# Designing a minibinder against a toxin-antitoxin toxin

The target is the toxin of a toxin-antitoxin system, or possibly one domain of it.

Target sequence: MTWTIRFTRQAEKDLRRLTPKLRDKVKQILRNRVAVDPYCGKALVSDLRGYYSLRISYKDRLVYTIRDERLLVIVIRARTHYGE

The site spans several structural elements of the target. Strands supply Y51, S53, R61, V63, I76 and R77. Loops supply T8, K42, L44, V45, D47, L48, T80 and Y82, and a helical stretch adds R9, Q10, K13 and R17.

The binder is a helical miniprotein of 85 residues that meets this site mainly through its first two helices.

Starting sequence: MTRSERLTEEMSLYFQFADLADATSDPALKAEIRRYASMVFHSYLRVLAMPEDASDEAIAGAPGVVNIEEMREILRALREEAANQ

Structure prediction before any mutation:
Amino acid sequence: MTWTIRFTRQAEKDLRRLTPKLRDKVKQILRNRVAVDPYCGKALVSDLRGYYSLRISYKDRLVYTIRDERLLVIVIRARTHYGE
Amino acid sequence: MTRSERLTEEMSLYFQFADLADATSDPALKAEIRRYASMVFHSYLRVLAMPEDASDEAIAGAPGVVNIEEMREILRALREEAANQ
């Protein structure tokens, strides 16, 4: 069973700002982990089902939401860049 | 602050609070920090649900939307408190 991956406009912008190496890492994570089992990520808020993250680098997280009934994952951020 | 900039800042603040909580051993302080992380993420979802053409003032004044500068000040104070454990 494979989940469909879609991206918000902001997530697409995030991907373009990553280095090619990190962008390839994100694509591999999405293909090999998230599309296979999106529940492998860390839930962002324990009482808010459907929002998850996976670490890409020290500063950046892949953030996505799950639409279980549609076997759909929507990536909402791929570059969170926090901390200065 | 535009809607897009606010969404970015609130996501950044969420992870900063969440990571601080993970690094904090005192259970009461950890729980307090997690409450702020939750508050910020609920604000993020509130803003995301607002019309794309809503004015910056309408977004900032909407129920459940956090004040960014206030959250930054709280984060700074909680980092100092956590460092003194």
């Amino acid at each position: 069973m494979t989940w469909t991956i879609r991206f918000t406009r902001q997530a697409e912008k995030d991907l373009r700002r990553l280095t090619p190496k990190l962008r390839d890492k994100v694509k591999q994570i999405l293909r090999n982990r998230v599309a296979v089992d999106p529940y492998c990520g860390k839930a962002l808020v324990s009482d808010l089902r459907g929002y998850y993250s996976l670490r890409i680098s020290y500063k950046d997280r892949l953030v996505y939401t799950i639409r279980d009934e549609r076997l759909l994952v929507i990536v909402i951020r791929a570059r969170t860049h926090y901390g200065e | 602050m535009t809607r897009s900039e606010r969404l970015t800042e609130e996501m950044s603040l969420y992870f900063q609070f969440a990571d601080l909580a993970d690094a904090t051993s005192d259970p009461a302080l950890k729980a307090e920090i997690r409450r702020y992380a939750s508050m910020v993420f609920h604000s993020y979802l509130r803003v995301l649900a607002m019309p794309e053409d809503a004015s910056d003032e309408a977004i900032a004044g909407a129920p459940g939307v956090v004040n960014i500068e206030e959250m930054r000040e709280i984060l700074r104070a909680l980092r100092e408190e956590a460092a003194n454990q």

Nothing here comes from an experiment: all structures and effects on binding are model predictions. Each variant is made from the best design so far, called the incumbent, and is compared with it. Its mutations are carried forward only if it replaces the incumbent.

## The facing surfaces of helices 1 and 2

The first variant, H42V/L45W, changes two residues on binder helix 2. H42 rests against target L48, and L45 against target Y51. The pair is predicted to bind worse, and the model cannot place the variant reliably. Tryptophan may be too large for the space beside Y51, or the short, branched valine may fail to reach target L48, but the two effects cannot be separated.

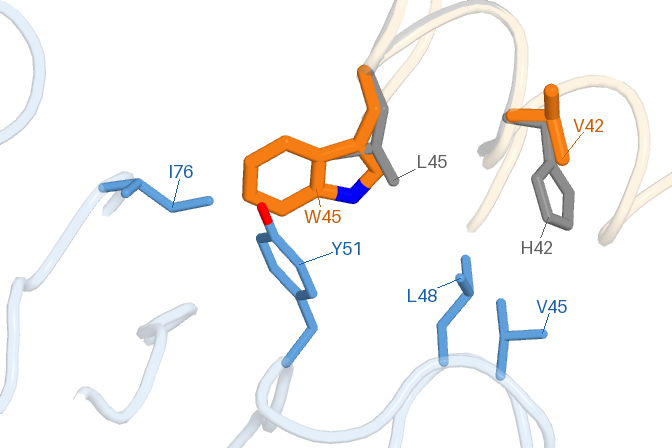
H42V/L45W is overlaid on the earlier design's pose, with old side chains in gray, new ones in orange and target V45, L48, Y51 and I76 in blue. These views use one predicted model apiece and draw its polar contacts as dashes; some don't hold up in repeat predictions, and the text doesn't count them.

F41V, also on helix 2, replaces a ring that contacts target L44, V45 and Y51. Predicted affinity decreases, and no dependable pose emerges. Valine is still hydrophobic, so the likely problem is reach: it is too small to span the surface that phenylalanine covers.

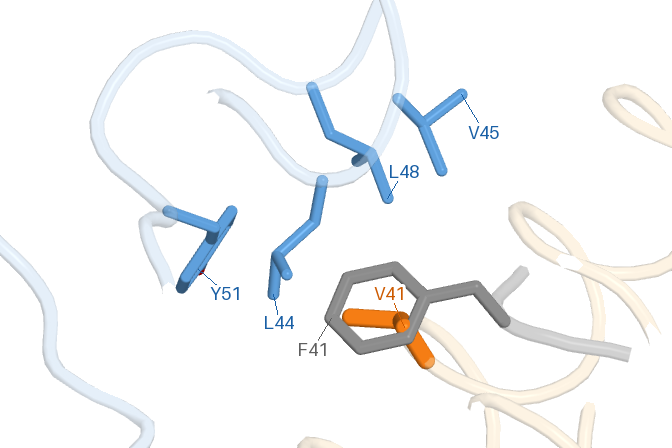
F41V is shown with target L44, V45, L48 and Y51.

On helix 1, F15 lies among target L44, S53, R61, V63, T80 and Y82, and F15K puts a lysine there. This is computed to be unfavorable, with the binder's placement left uncertain. Lysine probably gives up the ring's broad packing while partly burying a positive charge near target R61.

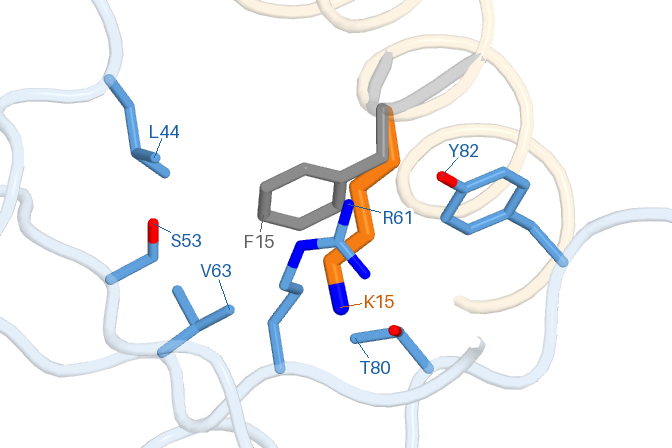
F15K is superimposed on the earlier pose among target L44, S53, R61, V63, T80 and Y82.

D22N alters the helix 1 aspartate that forms a salt bridge with target K42. The variant is predicted to bind worse, and its contacts cannot be assigned. Asparagine has nearly the shape of aspartate but is neutral, which suggests that the charge itself matters here.

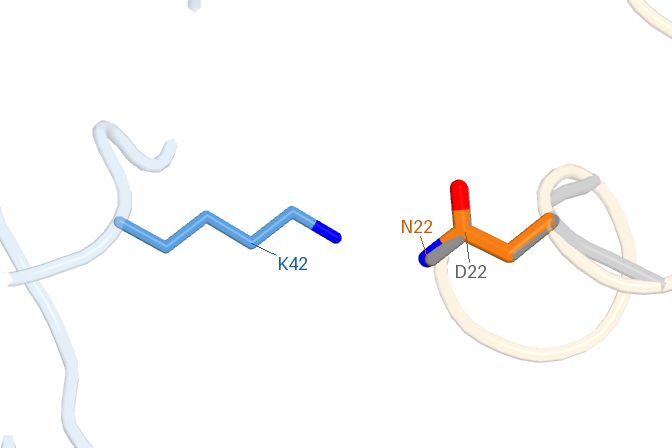
D22N is laid onto the earlier pose beside target K42.

Y14L/F15L exchanges two neighboring rings for leucines. Y14 touches target L44 and hydrogen-bonds to its backbone, while F15 occupies the patch around target V63. Predicted affinity falls, and the model settles on no clear arrangement. A leucine side chain can neither make the hydrogen bond nor offer a flat aromatic face, so either mutation could be responsible.

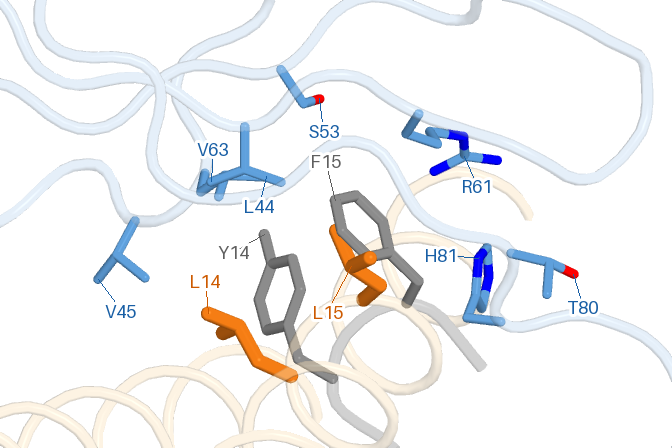
Y14L/F15L appears with target L44, V45, S53, R61, V63, T80 and H81.

In S4V/F41Y, a helix 1 serine that only grazes target Q10 becomes valine, and the ring against target L44, V45 and Y51 gains a hydroxyl. The combination is computed to be unfavorable, so the starting design remains the incumbent. There is no trustworthy pose to inspect. Burying a hydroxyl without a partner could be costly, although S4V may also contribute.

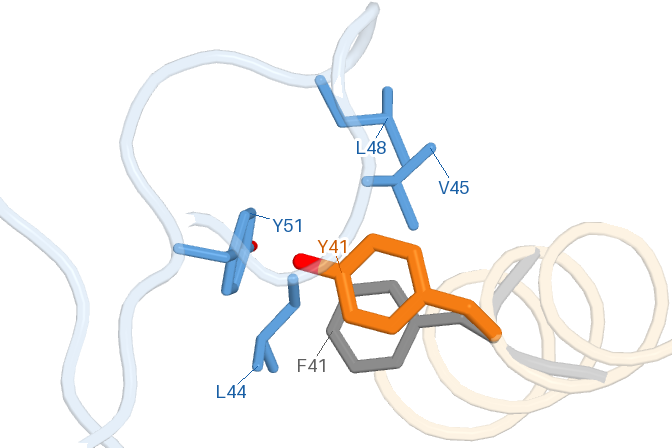
F41Y is overlaid on the earlier pose with target L44, V45, L48 and Y51.

## The start of helix 1 and the far end of helix 2

S4E/T8N changes two lightly engaged residues of helix 1: S4 brushes target Q10, and binder T8 brushes target R77. Predicted affinity increases, and this variant becomes the incumbent. E4 forms a salt bridge with target K13, and N8 hydrogen-bonds to target R77. Both longer side chains appear to bring oxygen atoms within reach of basic groups, though their separate shares are unknown.

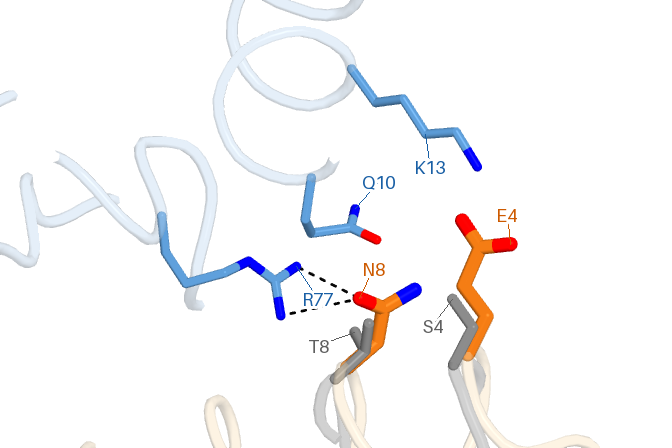
S4E/T8N is shown with target Q10, K13 and R77.

N8W/M11Y replaces that new partner of target R77, along with a methionine lying against target V63, R77 and T80. The variant is predicted to bind far worse and cannot be positioned with confidence. Methionine can bend to fit its surroundings, whereas two rigid rings may crowd this region. The asparagine's hydrogen-bond acceptor is also removed.

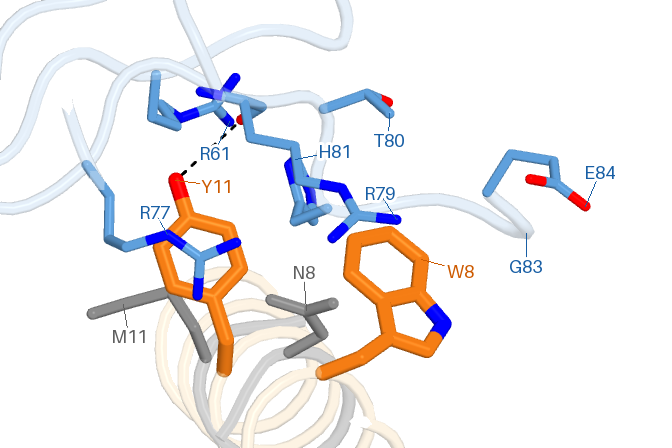
N8W/M11Y is drawn with nearby target residues, including R61, R77, T80 and H81.

L48E puts an acid on binder helix 2, where the leucine has no persistent contact with the target. The mutation is computed to be strongly favorable and is carried forward. E48 itself only skims target T8 and I76. Elsewhere, binder E4 gains a salt bridge with target R17. Binder Y14 moves its hydrogen bond from the backbone of target L44 to that of V45 and now leans on V45, which binder F41 leaves.

The direct contacts of E48 do not explain so large a change. Its charge may complement this largely basic site, or it may shift how the binder sits.

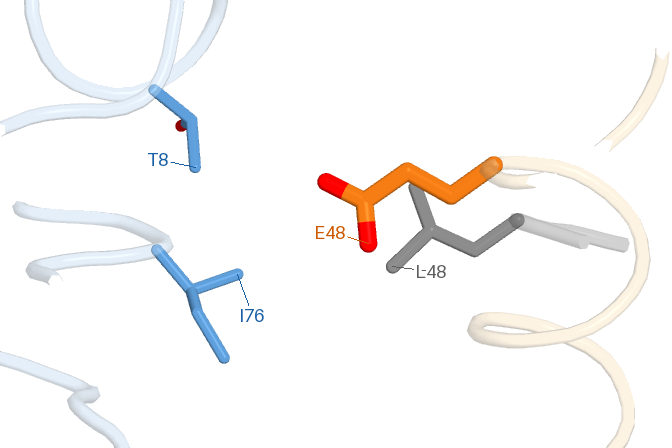
Binder L48E is shown near target T8 and I76.

N8V/Y44I alters both helices around target R77. In the incumbent, N8 hydrogen-bonds to R77 and touches target Y82, while binder Y44 lies against target I76 and R77 and also hydrogen-bonds to the arginine. Predicted affinity decreases sharply, and no credible complex results. Neither new side chain can form a hydrogen bond, so R77 plausibly loses its polar partners.

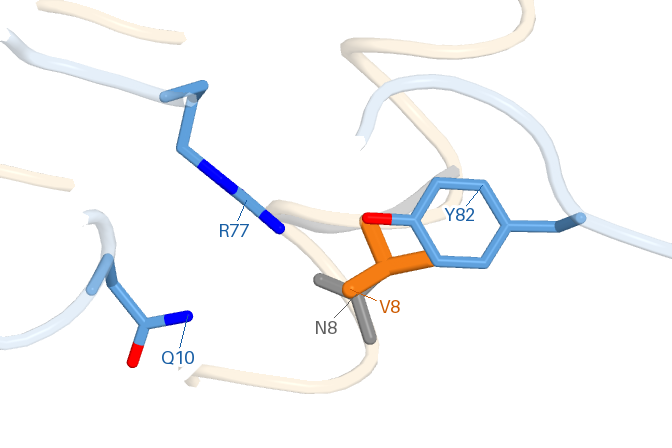
N8V is placed on the earlier pose with target Q10, R77 and Y82.

## The middle of helix 2 and the opposing loop

H42K/N84R changes the histidine against target L48 and a helix 4 asparagine with no lasting target contact. The variant is predicted to bind better and takes over as incumbent. Binder K42 keeps the contact with target L48 and adds a salt bridge to target D47, while R84 remains unengaged. Lysine's hydrocarbon stem and charged tip suit this pairing of a leucine and an acid, making H42K the likelier cause, although it is not tested alone.

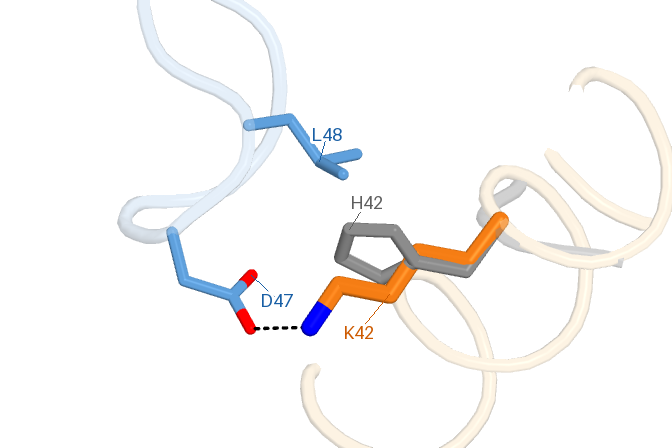
Binder H42K appears beside target D47 and L48.

E9Q/F41A neutralizes a helix 1 glutamate that has no regular target partner and trims the ring that now contacts target L44, L48, Y51 and V63. This is computed to be highly unfavorable, and the binding geometry is unresolved. Alanine would leave a hydrophobic gap, in keeping with the F41V result, but an effect of the lost charge cannot be excluded.

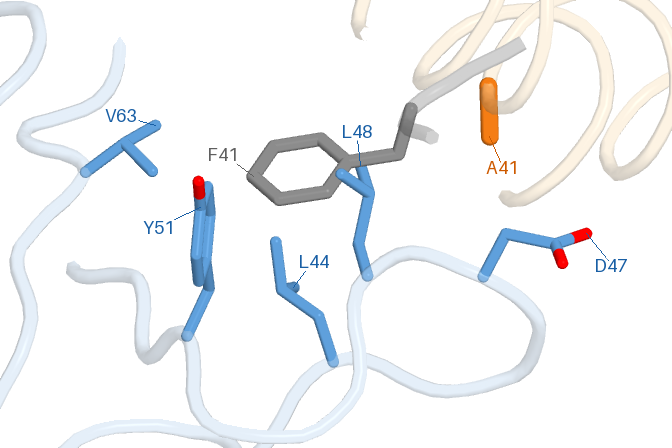
F41A is shown among target L44, D47, L48, Y51 and V63.

N8T/K42H restores two starting residues. It removes the asparagine contacting target R77 and Y82 and the lysine contacting target D47 and L48. Predicted affinity decreases. Binder T8 still hydrogen-bonds to R77 but does not touch Y82, and H42 stays against L48 while making a hydrogen bond to D47 in place of the salt bridge. Binder L7 also loses target Q10, and F41 loses target V63. Weaker charge pairing and looser packing may both play a part.

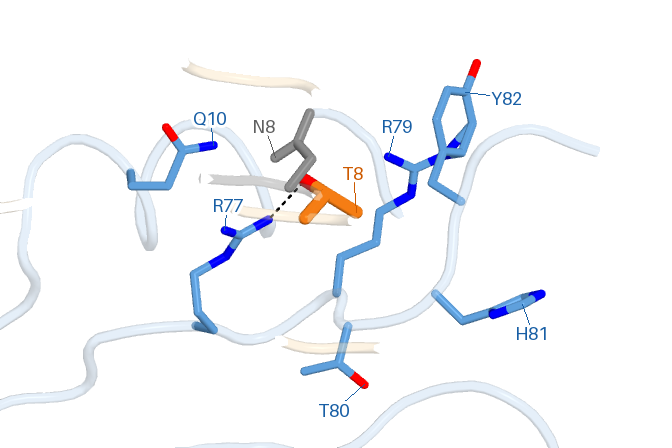
N8T is drawn with target Q10, R77, R79, T80, H81 and Y82.

## Around target Q10, I76 and the strands

L7E/N8Y replaces the helix 1 leucine resting on target Q10 and the adjacent asparagine that engages target R77 and Y82. The pair is predicted to bind much worse. E7 makes only glancing contact with Q10 and R77, and Y8 turns to target H81, touching it and hydrogen-bonding to its backbone. Binder R34, F41 and Y44 lose their contacts with target V45, V63 and I76, respectively. The new hydrogen bond apparently cannot offset these scattered losses.

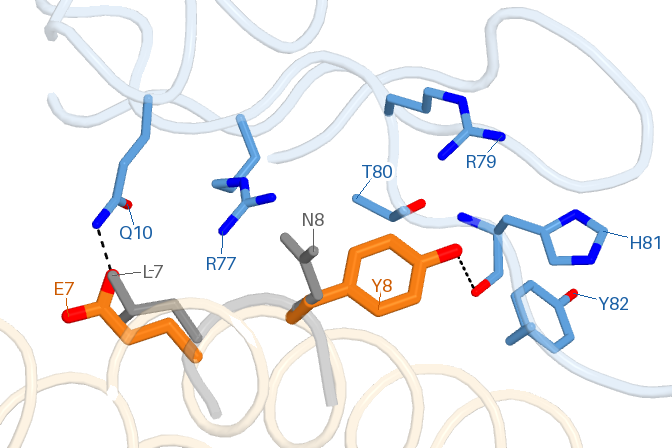
L7E/N8Y appears with target Q10, R77, R79, T80, H81 and Y82.

L7R changes only the leucine against target Q10. Predicted affinity drops steeply. R7 retains that contact and even adds a hydrogen bond to Q10. However, binder N8 loses target Y82, Y44 loses target I76, and the salt bridge from binder loop residue E52 to target R9 disappears. A long cation near the target's basic helix may push the binder out of its preferred position.

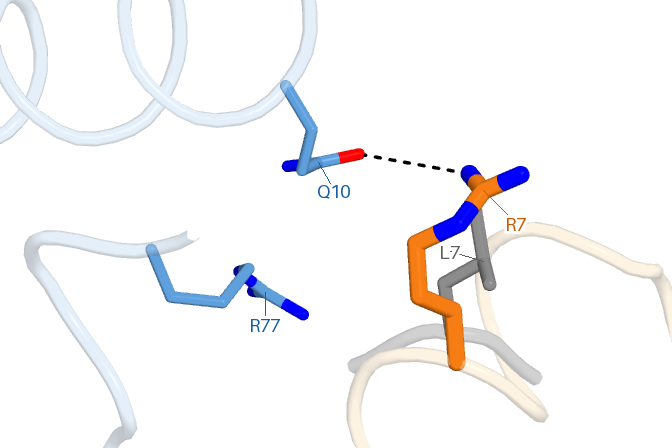
L7R is shown with target Q10 and R77.

E48L returns leucine to the binder position where glutamate lightly touches target T8 and I76. The reversal is computed to be strongly unfavorable. The leucine finds no stable partner, binder L7 and F41 lose target Q10 and V63, and binder S38 loses a hydrogen bond to target D47. This agrees with the forward mutation and suggests that E48 acts indirectly, on the seating of the whole interface.

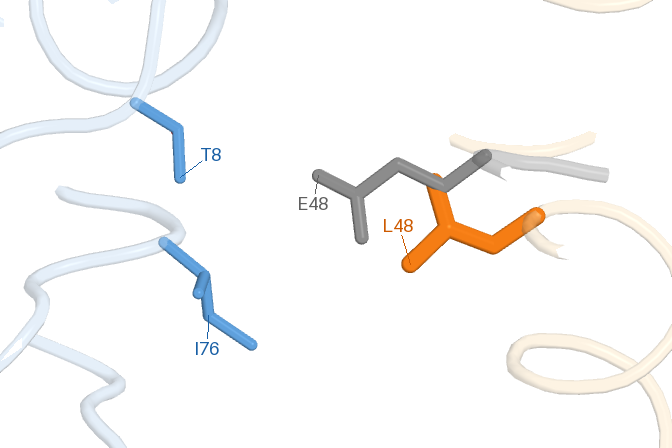
Binder E48L is drawn near target T8 and I76.

A37W/Y44H changes two residues on helix 2. A37 sits against target V45, and Y44 contacts target I76 and R77, with a hydrogen bond to the latter. The variant is predicted to bind far worse, and the model offers no reliable structure for the complex. Tryptophan may not fit where alanine does, and histidine may be too short to reproduce tyrosine's contacts.

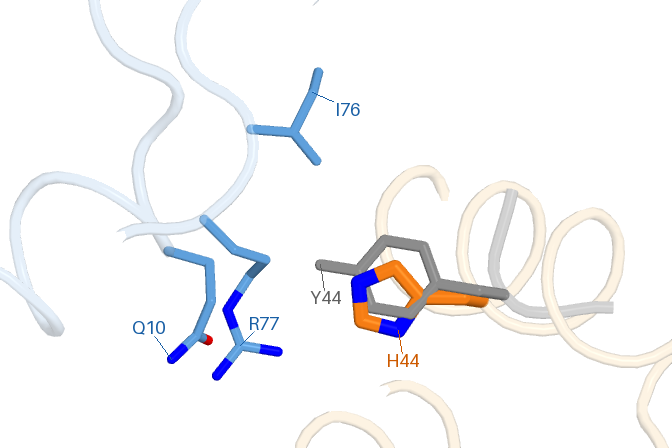
Y44H appears with target Q10, I76 and R77.

F15W/E48L enlarges the ring lying against target L44, S53, R61, V63 and T80, and removes the glutamate near target T8 and I76. Predicted affinity decreases greatly. W15 keeps the phenylalanine's contacts and adds target Y82, while binder L48 again has no consistent partner. Because E48L alone causes a large predicted loss, this variant says little about tryptophan at position 15.

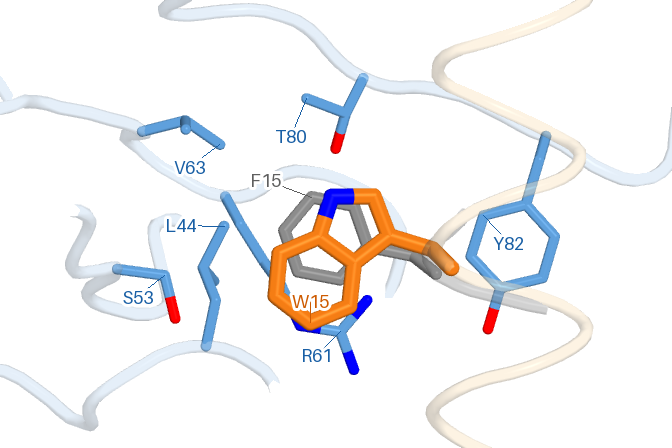
F15W is shown among target L44, S53, R61, V63, T80 and Y82.

## The whole interface

The best design is the incumbent carrying S4E/T8N/H42K/L48E/N84R. It is predicted to bind far better than the starting design, and its interface is modelled with confidence.

Final sequence: MTREERLNEEMSLYFQFADLADATSDPALKAEIRRYASMVFKSYLRVEAMPEDASDEAIAGAPGVVNIEEMREILRALREEAARQ

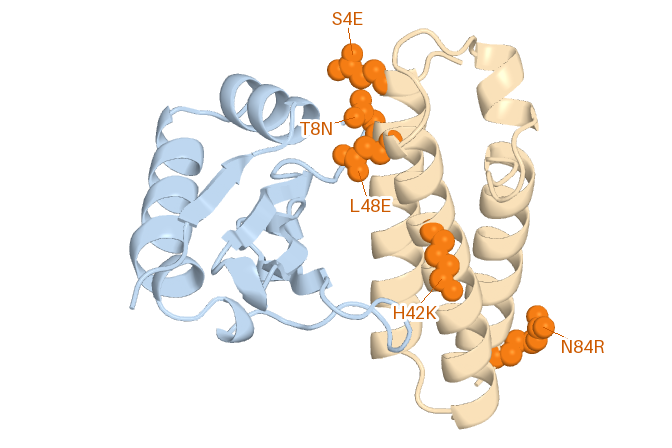
The final complex is shown with the target in pale blue, the binder in pale orange and the side chains that differ from the start as orange spheres.

The predictions favor an aromatic center, with binder F15 and F41 covering the surface around target L44 and V63. Lysine at 15 and valine at 41 are each computed to be unfavorable on their own. Around this center, the preferred design has Y14 bonded to the backbone of target V45, a flexible M11, a small A37, L45 against target Y51, and N8 and Y44 as hydrogen-bond partners for target R77. The evidence for these surrounding positions comes only from paired mutations.

At the rim, the predictions favor complementary charges: binder E4 for target K13 and R17, binder D22 for target K42, and binder K42 for target D47. Binder D19 and E52 also pair with target R61 and R9, though neither is varied. Glutamate at binder position 48 is strongly preferred to leucine despite its sparse contacts.

The changes to avoid, by these predictions, are shrinking the central rings, neutralizing D22, putting arginine in place of L7, and crowding target R77 with bulky rings or stripping it of its polar partners.